# Tuning an antibody Fv against nucleocapsid protein

The starting design is an antibody Fv that sits across a helical face of its target, a nucleocapsid protein sequence, holding on mainly through CDR-H3 and CDR-L2. Every structure and binding outcome here is computed rather than measured.

Target: MSHIDRMQVELRDLTDKIVALDSFIGGSPIFPQLEFAQQELMVQQLDAMKAYQLILSARIDLAIETE

Starting design: VH: EVQLVQSGAEVKKPGSSVKVSCKASGGSSSNLDISWVRQAPGQGLEWMGAIIPDDGSTNYAQKFQGRVTITADESTSTAYMELSSLRSEDTAVYYCARLNKYIGYLRYWGQGTLVTVSS VL: NFMLTQPHSVSESPGKTVTISCTRSSGSLGSSGVQWYQQRPGSAPTTVIYEYYIRASGVPDRFSGSIDSSSNSASLTISGLKTEDEADYYCQSYDKSTDELVFGGGTKLTVL

Computed backbone of the complex, before any changes:
Amino acid sequence: MSHIDRMQVELRDLTDKIVALDSFIGGSPIFPQLEFAQQELMVQQLDAMKAYQLILSARIDLAIETE
Amino acid sequence: EVQLVQSGAEVKKPGSSVKVSCKASGGSSSNLDISWVRQAPGQGLEWMGAIIPDDGSTNYAQKFQGRVTITADESTSTAYMELSSLRSEDTAVYYCARLNKYIGYLRYWGQGTLVTVSS
Amino acid sequence: NFMLTQPHSVSESPGKTVTISCTRSSGSLGSSGVQWYQQRPGSAPTTVIYEYYIRASGVPDRFSGSIDSSSNSASLTISGLKTEDEADYYCQSYDKSTDELVFGGGTKLTVL
Repeated sequence: MSHIDRMQVELRDLTDKIVALDSFIGGSPIFPQLEFAQQELMVQQLDAMKAYQLILSARIDLAIETE
Repeated sequence: EVQLVQSGAEVKKPGSSVKVSCKASGGSSSNLDISWVRQAPGQGLEWMGAIIPDDGSTNYAQKFQGRVTITADESTSTAYMELSSLRSEDTAVYYCARLNKYIGYLRYWGQGTLVTVSS
Repeated sequence: NFMLTQPHSVSESPGKTVTISCTRSSGSLGSSGVQWYQQRPGSAPTTVIYEYYIRASGVPDRFSGSIDSSSNSASLTISGLKTEDEADYYCQSYDKSTDELVFGGGTKLTVL
């Protein structure tokens, strides 16, 4: 499996985790019962994961263009 | 940059076949993971099938099973789609697109090939 | 075996925000990926959003994607609407059971 192939698998796995956290924040009855600080950190975590997703996708694009 | 250049427009009679080519150039043009999508006039996008040469696999939408054949020639960086037993409702623009097999999206698109089926 | 349903058309004024929905009829949208394509008249489609959230290269940050797992739907949101955004928009997902790509019916966006 090439380096590019491994990054593509990583992106897919990351996306699954983003969707899971997004769904928990947006739809779980447990989320609003958590302490406010935990709620805020989970929202910040989701934002950080989306930033990672965007950067990883850009790295994949660059690798394809230069290989 | 990756470019997909398709063969020119065709006019066909009902009952005949058409074979459209899609040549990849630039970037990683040796990657011939190609999907074919058509669009009838004024209509939406319709997936026809795909080829992933390294896996030795083709996959066809159920609607086109038995009428469509998708092939690739890695030595010329060219994919082909052949549709047989043409009918008037097969009049459409036929697109090839580079498939990202890991996430199932169509990243680079050819310019499209108009196929007109008229009696 | 599933369908993706989009509104047939949407319209909104320049500077405003529009949201285009894409609802999957069966099976989870959250494990299948969602892509959004823009098609201007006479042109091939181009990618706007992929993997639910990621803007393709060159796409302005006023375009965003989201998913609502409870309604099994995805959305494309375009804020600060511009006349050049007038186009047809298609969502697309993957059918794991058949290895097929599935497109929504398309949405014509008019900017008035």

Numbering runs sequentially along each chain. H: and L: mark the binder's heavy and light chains, and unprefixed residues are the target's.

In CDR-H3, H:Asn100 and H:Tyr102 meet the patch around Gln8, H:Ile103 leans on Arg12, and H:Arg107 pairs with Asp61. In CDR-L2, L:Glu51 pairs with Arg12, L:Tyr52 and L:Tyr53 cover Thr15, Ile18 and Val19, and L:Ile54 rests against Leu11, Gln53 and Ser57.

## 1. L:Leu29→Ile

L:Leu29, in CDR-L1, has no lasting contact with the target. In this model, the replacement appears to improve binding, so it becomes the running best.

Isoleucine makes no contact either, though H:Ser28 gains a hydrogen bond to Glu67. Any benefit is presumably indirect.

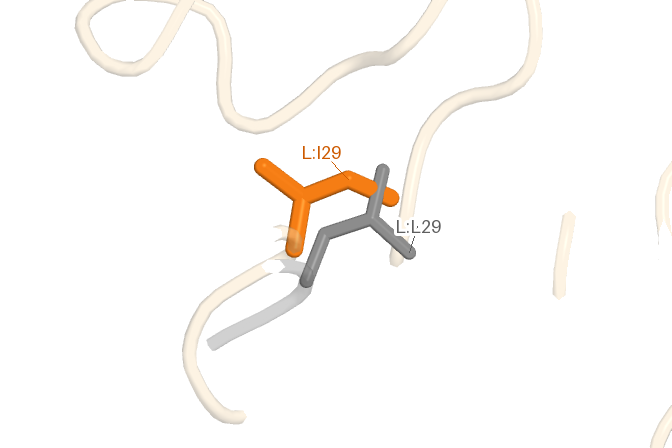
L:Leu29→Ile, old side chain gray and new orange; target residues, blue in close-ups, are too distant to appear here. Here and below, any dashes link polar atoms that lie close in one sampled model; the description keeps to bonds found in a majority of the models.

## 2. H:Asn100→Asp

H:Asn100, in CDR-H3, hydrogen-bonds to Gln8. If this replacement is made, the Fv is expected to bind better, and it is carried forward.

Aspartate touches Gln8 without that bond, while neighboring H:Lys101 gains a salt bridge to Asp5 and a backbone hydrogen bond to Gln8. H:Glu1 also bonds to Glu65. These gains may outweigh the losses, which include H:Tyr102's bond to Asp5.

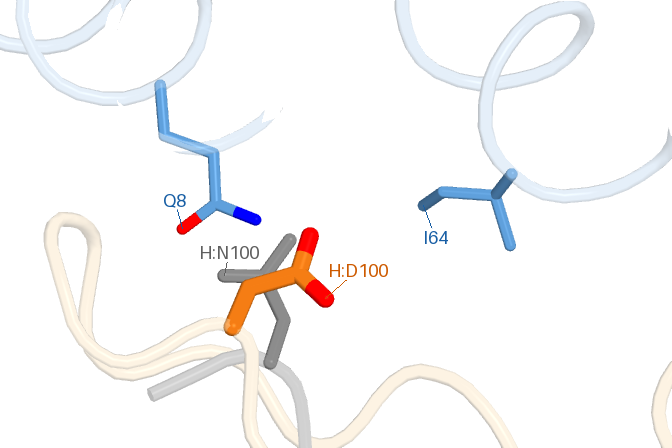
H:Asn100→Asp with Gln8 and Ile64.

## 3. L:Thr98→Val

L:Thr98, in CDR-L3, lies off the interface. The predicted outcome is essentially unchanged affinity, so threonine stays.

The similarly sized valine is also out of contact, which probably explains the tolerance. The H:Glu1 bond to Glu65 disappears at no evident cost.

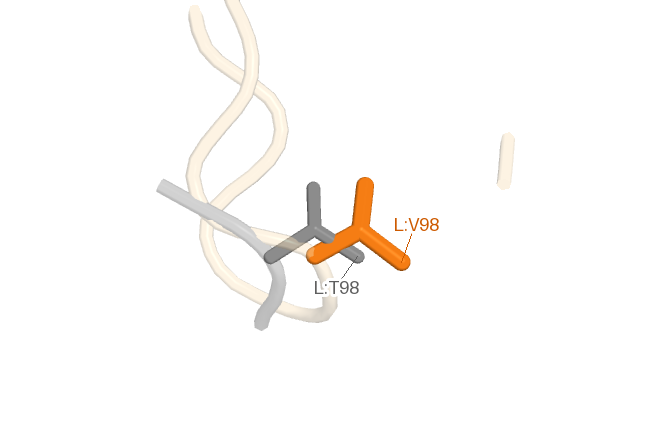
L:Thr98→Val, with no target residue near enough to draw.

## 4. L:Tyr50→Phe

Framework residue L:Tyr50 only grazes Leu11, Ser57 and Asp61. The variant's modelled binding is on par with the running best, which stands.

Phenylalanine rests against Ser57, suggesting that the tyrosine hydroxyl adds little.

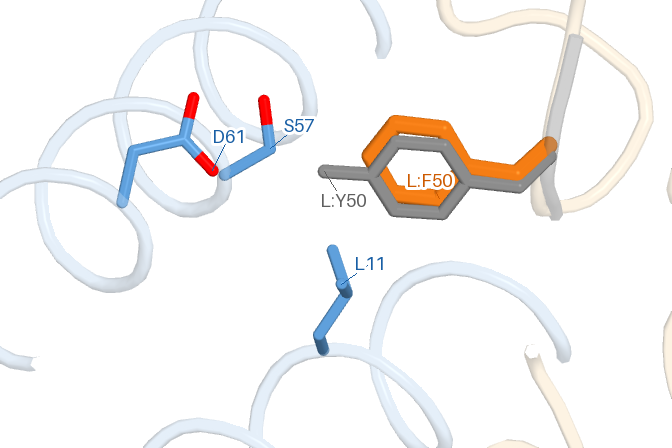
L:Tyr50→Phe with Leu11, Ser57 and Asp61.

## 5. L:Tyr53→Asp

L:Tyr53, in CDR-L2, lies against Ile18 and Lys50 and hydrogen-bonds to Asp22. In predicted binding, the replacement makes the Fv far inferior to the running best, and it is dropped.

The Fv docks differently, with the aspartate touching Phe24 and Ile30 and bonding to Ser28. A short carboxylate likely cannot cover Ile18 and would be repelled by Asp22.

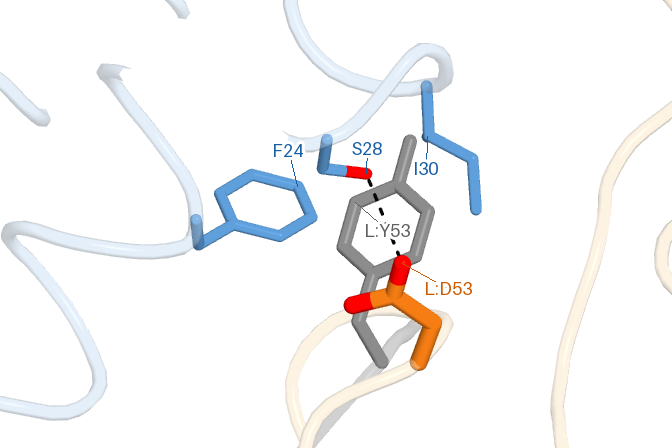
L:Tyr53→Asp with Phe24, Ser28 and Ile30, the old binder overlaid on the new pose.

## 6. H:Ser28→Arg

H:Ser28, in CDR-H1, touches the terminal Glu67. With this replacement, the complex is predicted to form about as readily, so serine stays.

Arginine merely brushes Ile4 and Glu67. No salt bridge forms, perhaps because both side chain and target terminus are mobile.

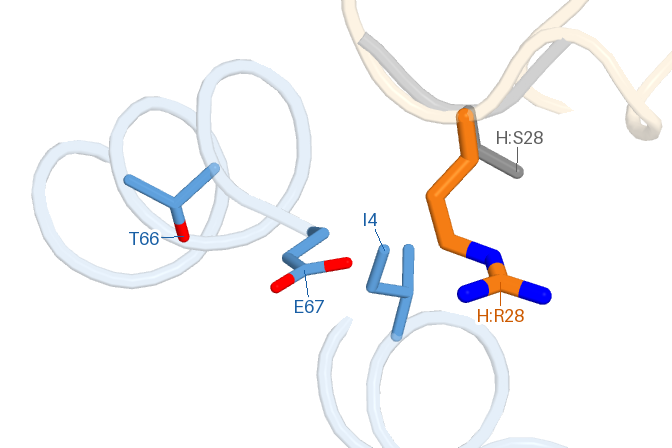
H:Ser28→Arg with Ile4, Thr66 and Glu67.

## 7. H:Ser29→Gly and H:Tyr102→Asn

H:Ser29, in CDR-H1, has no regular partner. H:Tyr102 contacts Met1, Asp5, Gln8 and Val9, with a backbone bond to Gln8. In this model, the pair leaves binding no better or worse and is not kept.

Glycine stays out of contact. Asparagine still touches Gln8 and Val9 and hydrogen-bonds to Asp5 and Gln8, so polar contacts may compensate for the missing ring.

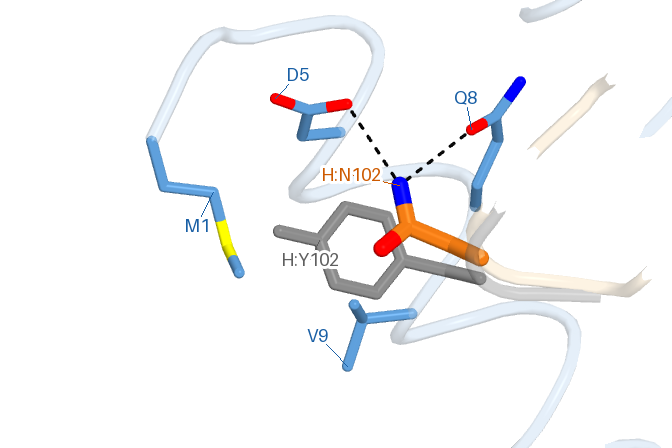
H:Tyr102→Asn with Met1, Asp5, Gln8 and Val9.

## 8. H:Gly27→Tyr and H:Lys101→Asn

H:Gly27, in CDR-H1, skims Ile64, Glu65 and Glu67, while H:Lys101 holds Asp5 and Gln8. If both replacements are made, the Fv is expected to bind far worse, so neither is kept.

No reliable docking emerges, leaving no contacts to read. Crowding at the glycine site or loss of the lysine's charge could contribute, but this round cannot separate them.

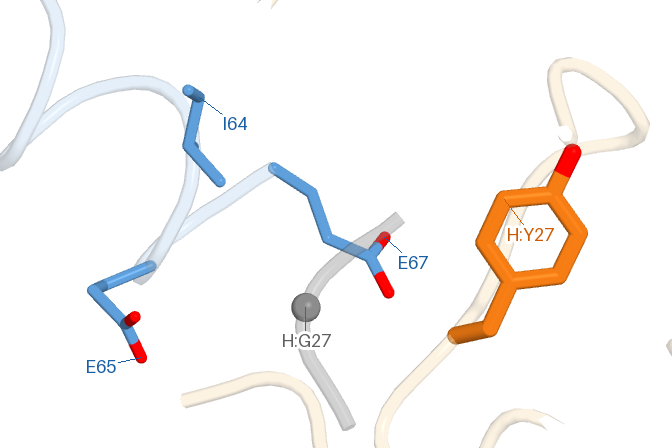
H:Gly27→Tyr overlaid on the earlier design's pose, with Ile64, Glu65 and Glu67.

## 9. H:Ile103→Arg

H:Ile103, in CDR-H3, leans on Arg12. The predicted outcome is a loss of affinity, and isoleucine stays.

Arginine reaches Leu11, hydrogen-bonds to Ser57 and pairs with Asp61, but H:Asp100 loses Gln8 and H:Lys101 loses its salt bridge. A positive charge may be pushed away from Arg12, unsettling the loop despite the new contacts.

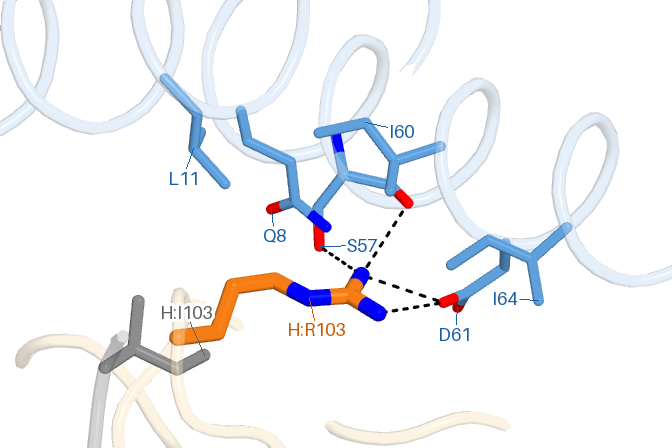
H:Ile103→Arg with Leu11, Ser57, Asp61 and neighbors, the old binder overlaid on the new pose.

## 10. L:Tyr52→Trp and L:Tyr53→Met

In CDR-L2, L:Tyr52 covers Thr15 and Val19, and L:Tyr53 meets Ile18, Lys50 and Asp22. The variant's computed binding is far weaker than that of the running best, so both tyrosines stay.

Tryptophan keeps the same partners. Methionine touches Ile18 and Gln53 but lacks the Asp22 hydrogen bond, and L:Glu51 ends up near the like-charged Asp16. Round 5 makes losing L:Tyr53 a plausible cause, though tryptophan may contribute.

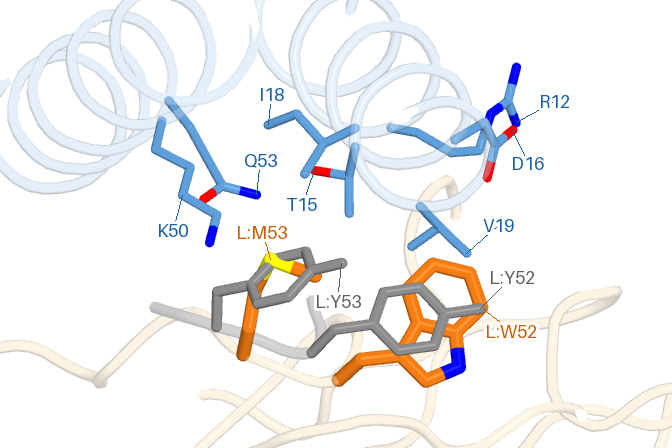
L:Tyr52→Trp and L:Tyr53→Met with Thr15, Asp16, Ile18, Val19, Gln53 and neighbors.

## 11. H:Ser29→Ile and H:Lys101→Arg

H:Ser29 is out of contact, while H:Lys101 pairs with Asp5 and makes a backbone bond to Gln8. In predicted binding, these replacements put the Fv level with the running best, which stands.

Isoleucine finds no partner, and arginine keeps only the backbone bond. H:Arg98 gains a salt bridge to Glu67, so the Asp5 pairing seems either dispensable or compensated.

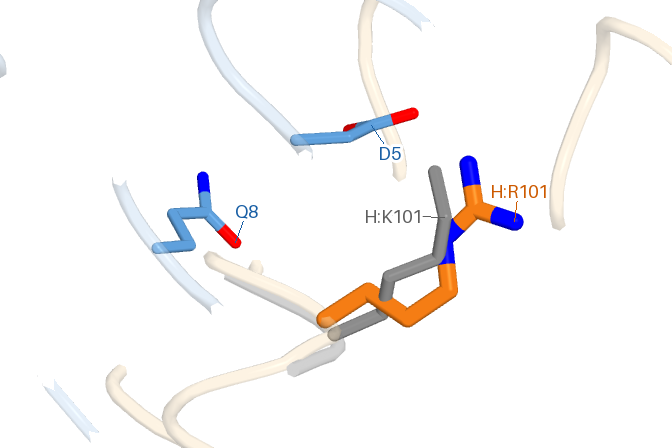
H:Lys101→Arg with Asp5 and Gln8.

## 12. H:Ser29→Tyr

H:Ser29 has no persistent target contact. After this replacement, the modelled complex forms about as readily, so serine remains.

Tyrosine reaches Ile4 and Ile64 and makes backbone hydrogen bonds with Ile64 and Glu67, while H:Lys101 loses its Gln8 bond. The contacts do not clearly explain why the added surface brings nothing.

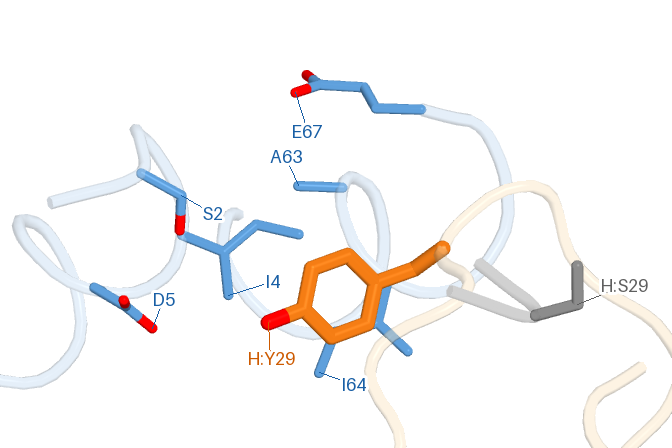
H:Ser29→Tyr with Ile4, Ile64, Glu67 and neighbors, the old binder overlaid on the new pose.

## 13. H:Asp100→Asn and H:Tyr108→His

In CDR-H3, H:Asp100 touches Gln8, and H:Tyr108 contacts Ile64 and hydrogen-bonds to Glu65. In this model, the pair appears to worsen binding and is dropped.

Histidine loses touch with the target. Asparagine regains its Gln8 bond while H:Lys101 loses both its interactions, mirroring round 2. That reversal probably explains at least part of the decline.

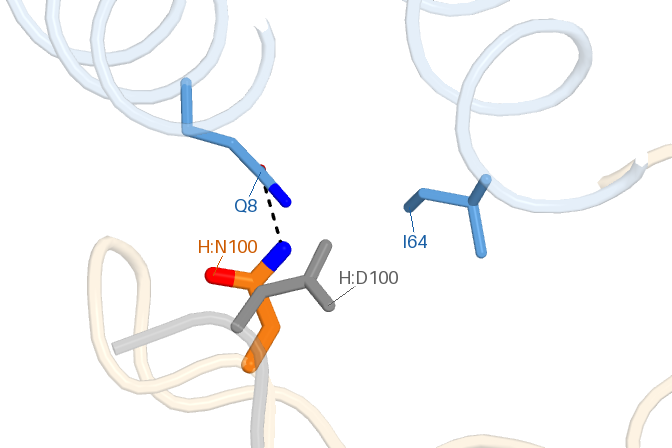
H:Asp100→Asn with Gln8 and Ile64.

## 14. L:Glu51→Ile

L:Glu51, in CDR-L2, touches Leu11 and Thr15, pairs with Arg12 and makes a backbone bond to Gln53. If this replacement is made, the Fv is expected to bind worse, so glutamate stays.

Isoleucine contacts Leu11 and Gln53 but forms neither polar interaction. Hydrophobic contact seems a poor substitute for balancing Arg12's charge.

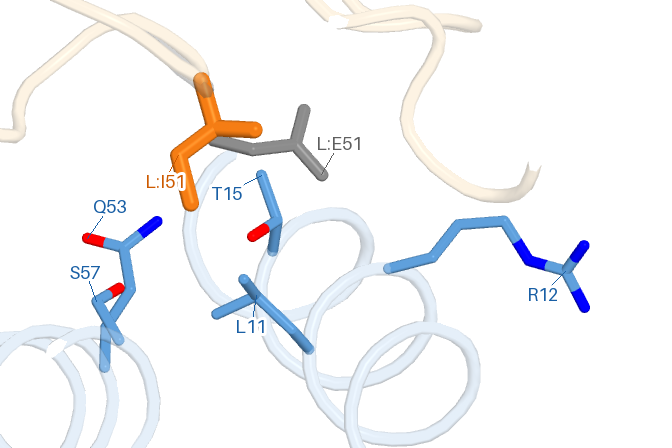
L:Glu51→Ile with Leu11, Arg12, Thr15, Gln53 and Ser57.

## 15. H:Ser28→Arg and L:Ser32→Ile

H:Ser28 touches Glu67, and L:Ser32, in CDR-L1, makes a backbone hydrogen bond to Arg12. The predicted outcome is reduced affinity, and both serines stay.

Arginine still meets Glu67, but isoleucine only grazes Arg12. Since H:Ser28→Arg alone is neutral in round 6, the likelier cause is L:Ile32, whose branched bulk may disrupt the bond.

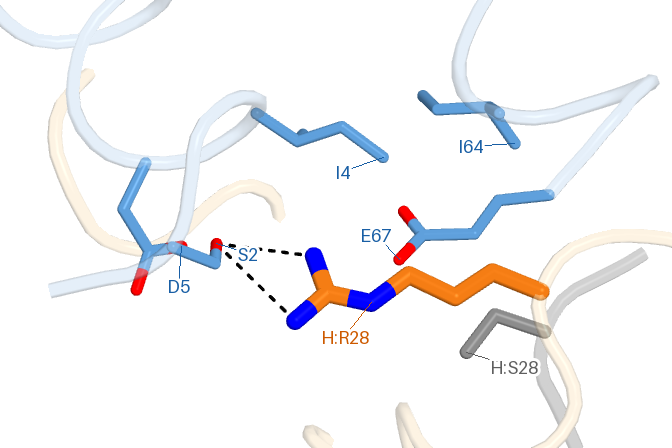
H:Ser28→Arg with Ser2, Ile4, Asp5, Ile64 and Glu67.

## 16. H:Asp100→Tyr and H:Tyr105→Val

In CDR-H3, H:Asp100 touches only Gln8, and H:Tyr105 has no stable target contact. The variant's modelled binding is stronger than that of the running best, so both replacements are kept.

H:Tyr100 spans Gln8, Ile60 and Ile64 and hydrogen-bonds to Asp61, while valine stays out of contact. H:Arg107 and H:Tyr108 give up Ile64, and H:Asn31 joins it. A ring tipped with a hydroxyl plausibly suits this hydrophobic patch beside an acid, although neither replacement is tested alone.

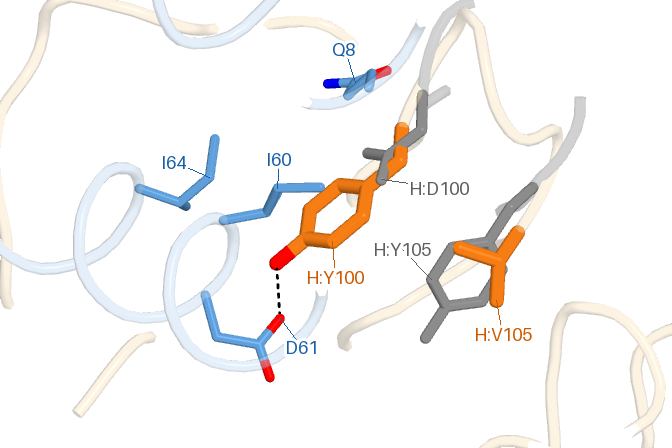
H:Asp100→Tyr and H:Tyr105→Val with Gln8, Ile60, Asp61 and Ile64.

## What this target wants

The best design overall comes from round 16 and carries L:Leu29→Ile, H:Asn100→Tyr and H:Tyr105→Val. It is predicted to bind far better than the start, with a confidently modelled interface.

Final design: VH: EVQLVQSGAEVKKPGSSVKVSCKASGGSSSNLDISWVRQAPGQGLEWMGAIIPDDGSTNYAQKFQGRVTITADESTSTAYMELSSLRSEDTAVYYCARLYKYIGVLRYWGQGTLVTVSS VL: NFMLTQPHSVSESPGKTVTISCTRSSGSIGSSGVQWYQQRPGSAPTTVIYEYYIRASGVPDRFSGSIDSSSNSASLTISGLKTEDEADYYCQSYDKSTDELVFGGGTKLTVL

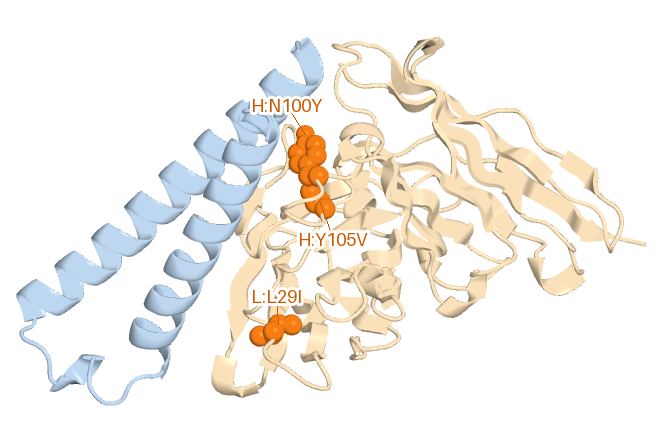
The final complex, target pale blue and binder pale orange, with side chains that differ from the start as orange spheres.

On the light chain, the predictions favor an acid at L:51 for Arg12, tyrosine at L:52 over Thr15 and Val19, and tyrosine at L:53 to cover Ile18 and bond to Asp22. They also prefer a small residue at L:32 and, indirectly, isoleucine at L:29.

In CDR-H3, they favor tyrosine at H:100, alongside valine at H:105, and isoleucine over arginine at H:103, with H:Arg107 paired to Asp61. Lysine or arginine appears acceptable at H:101, as does tyrosine or asparagine at H:102.

They argue against giving up L:Tyr53, removing the charge at L:51, or combining a bulky H:27 with a neutral H:101. Larger side chains at H:28 and H:29 bring no predicted gain, even when they add contacts.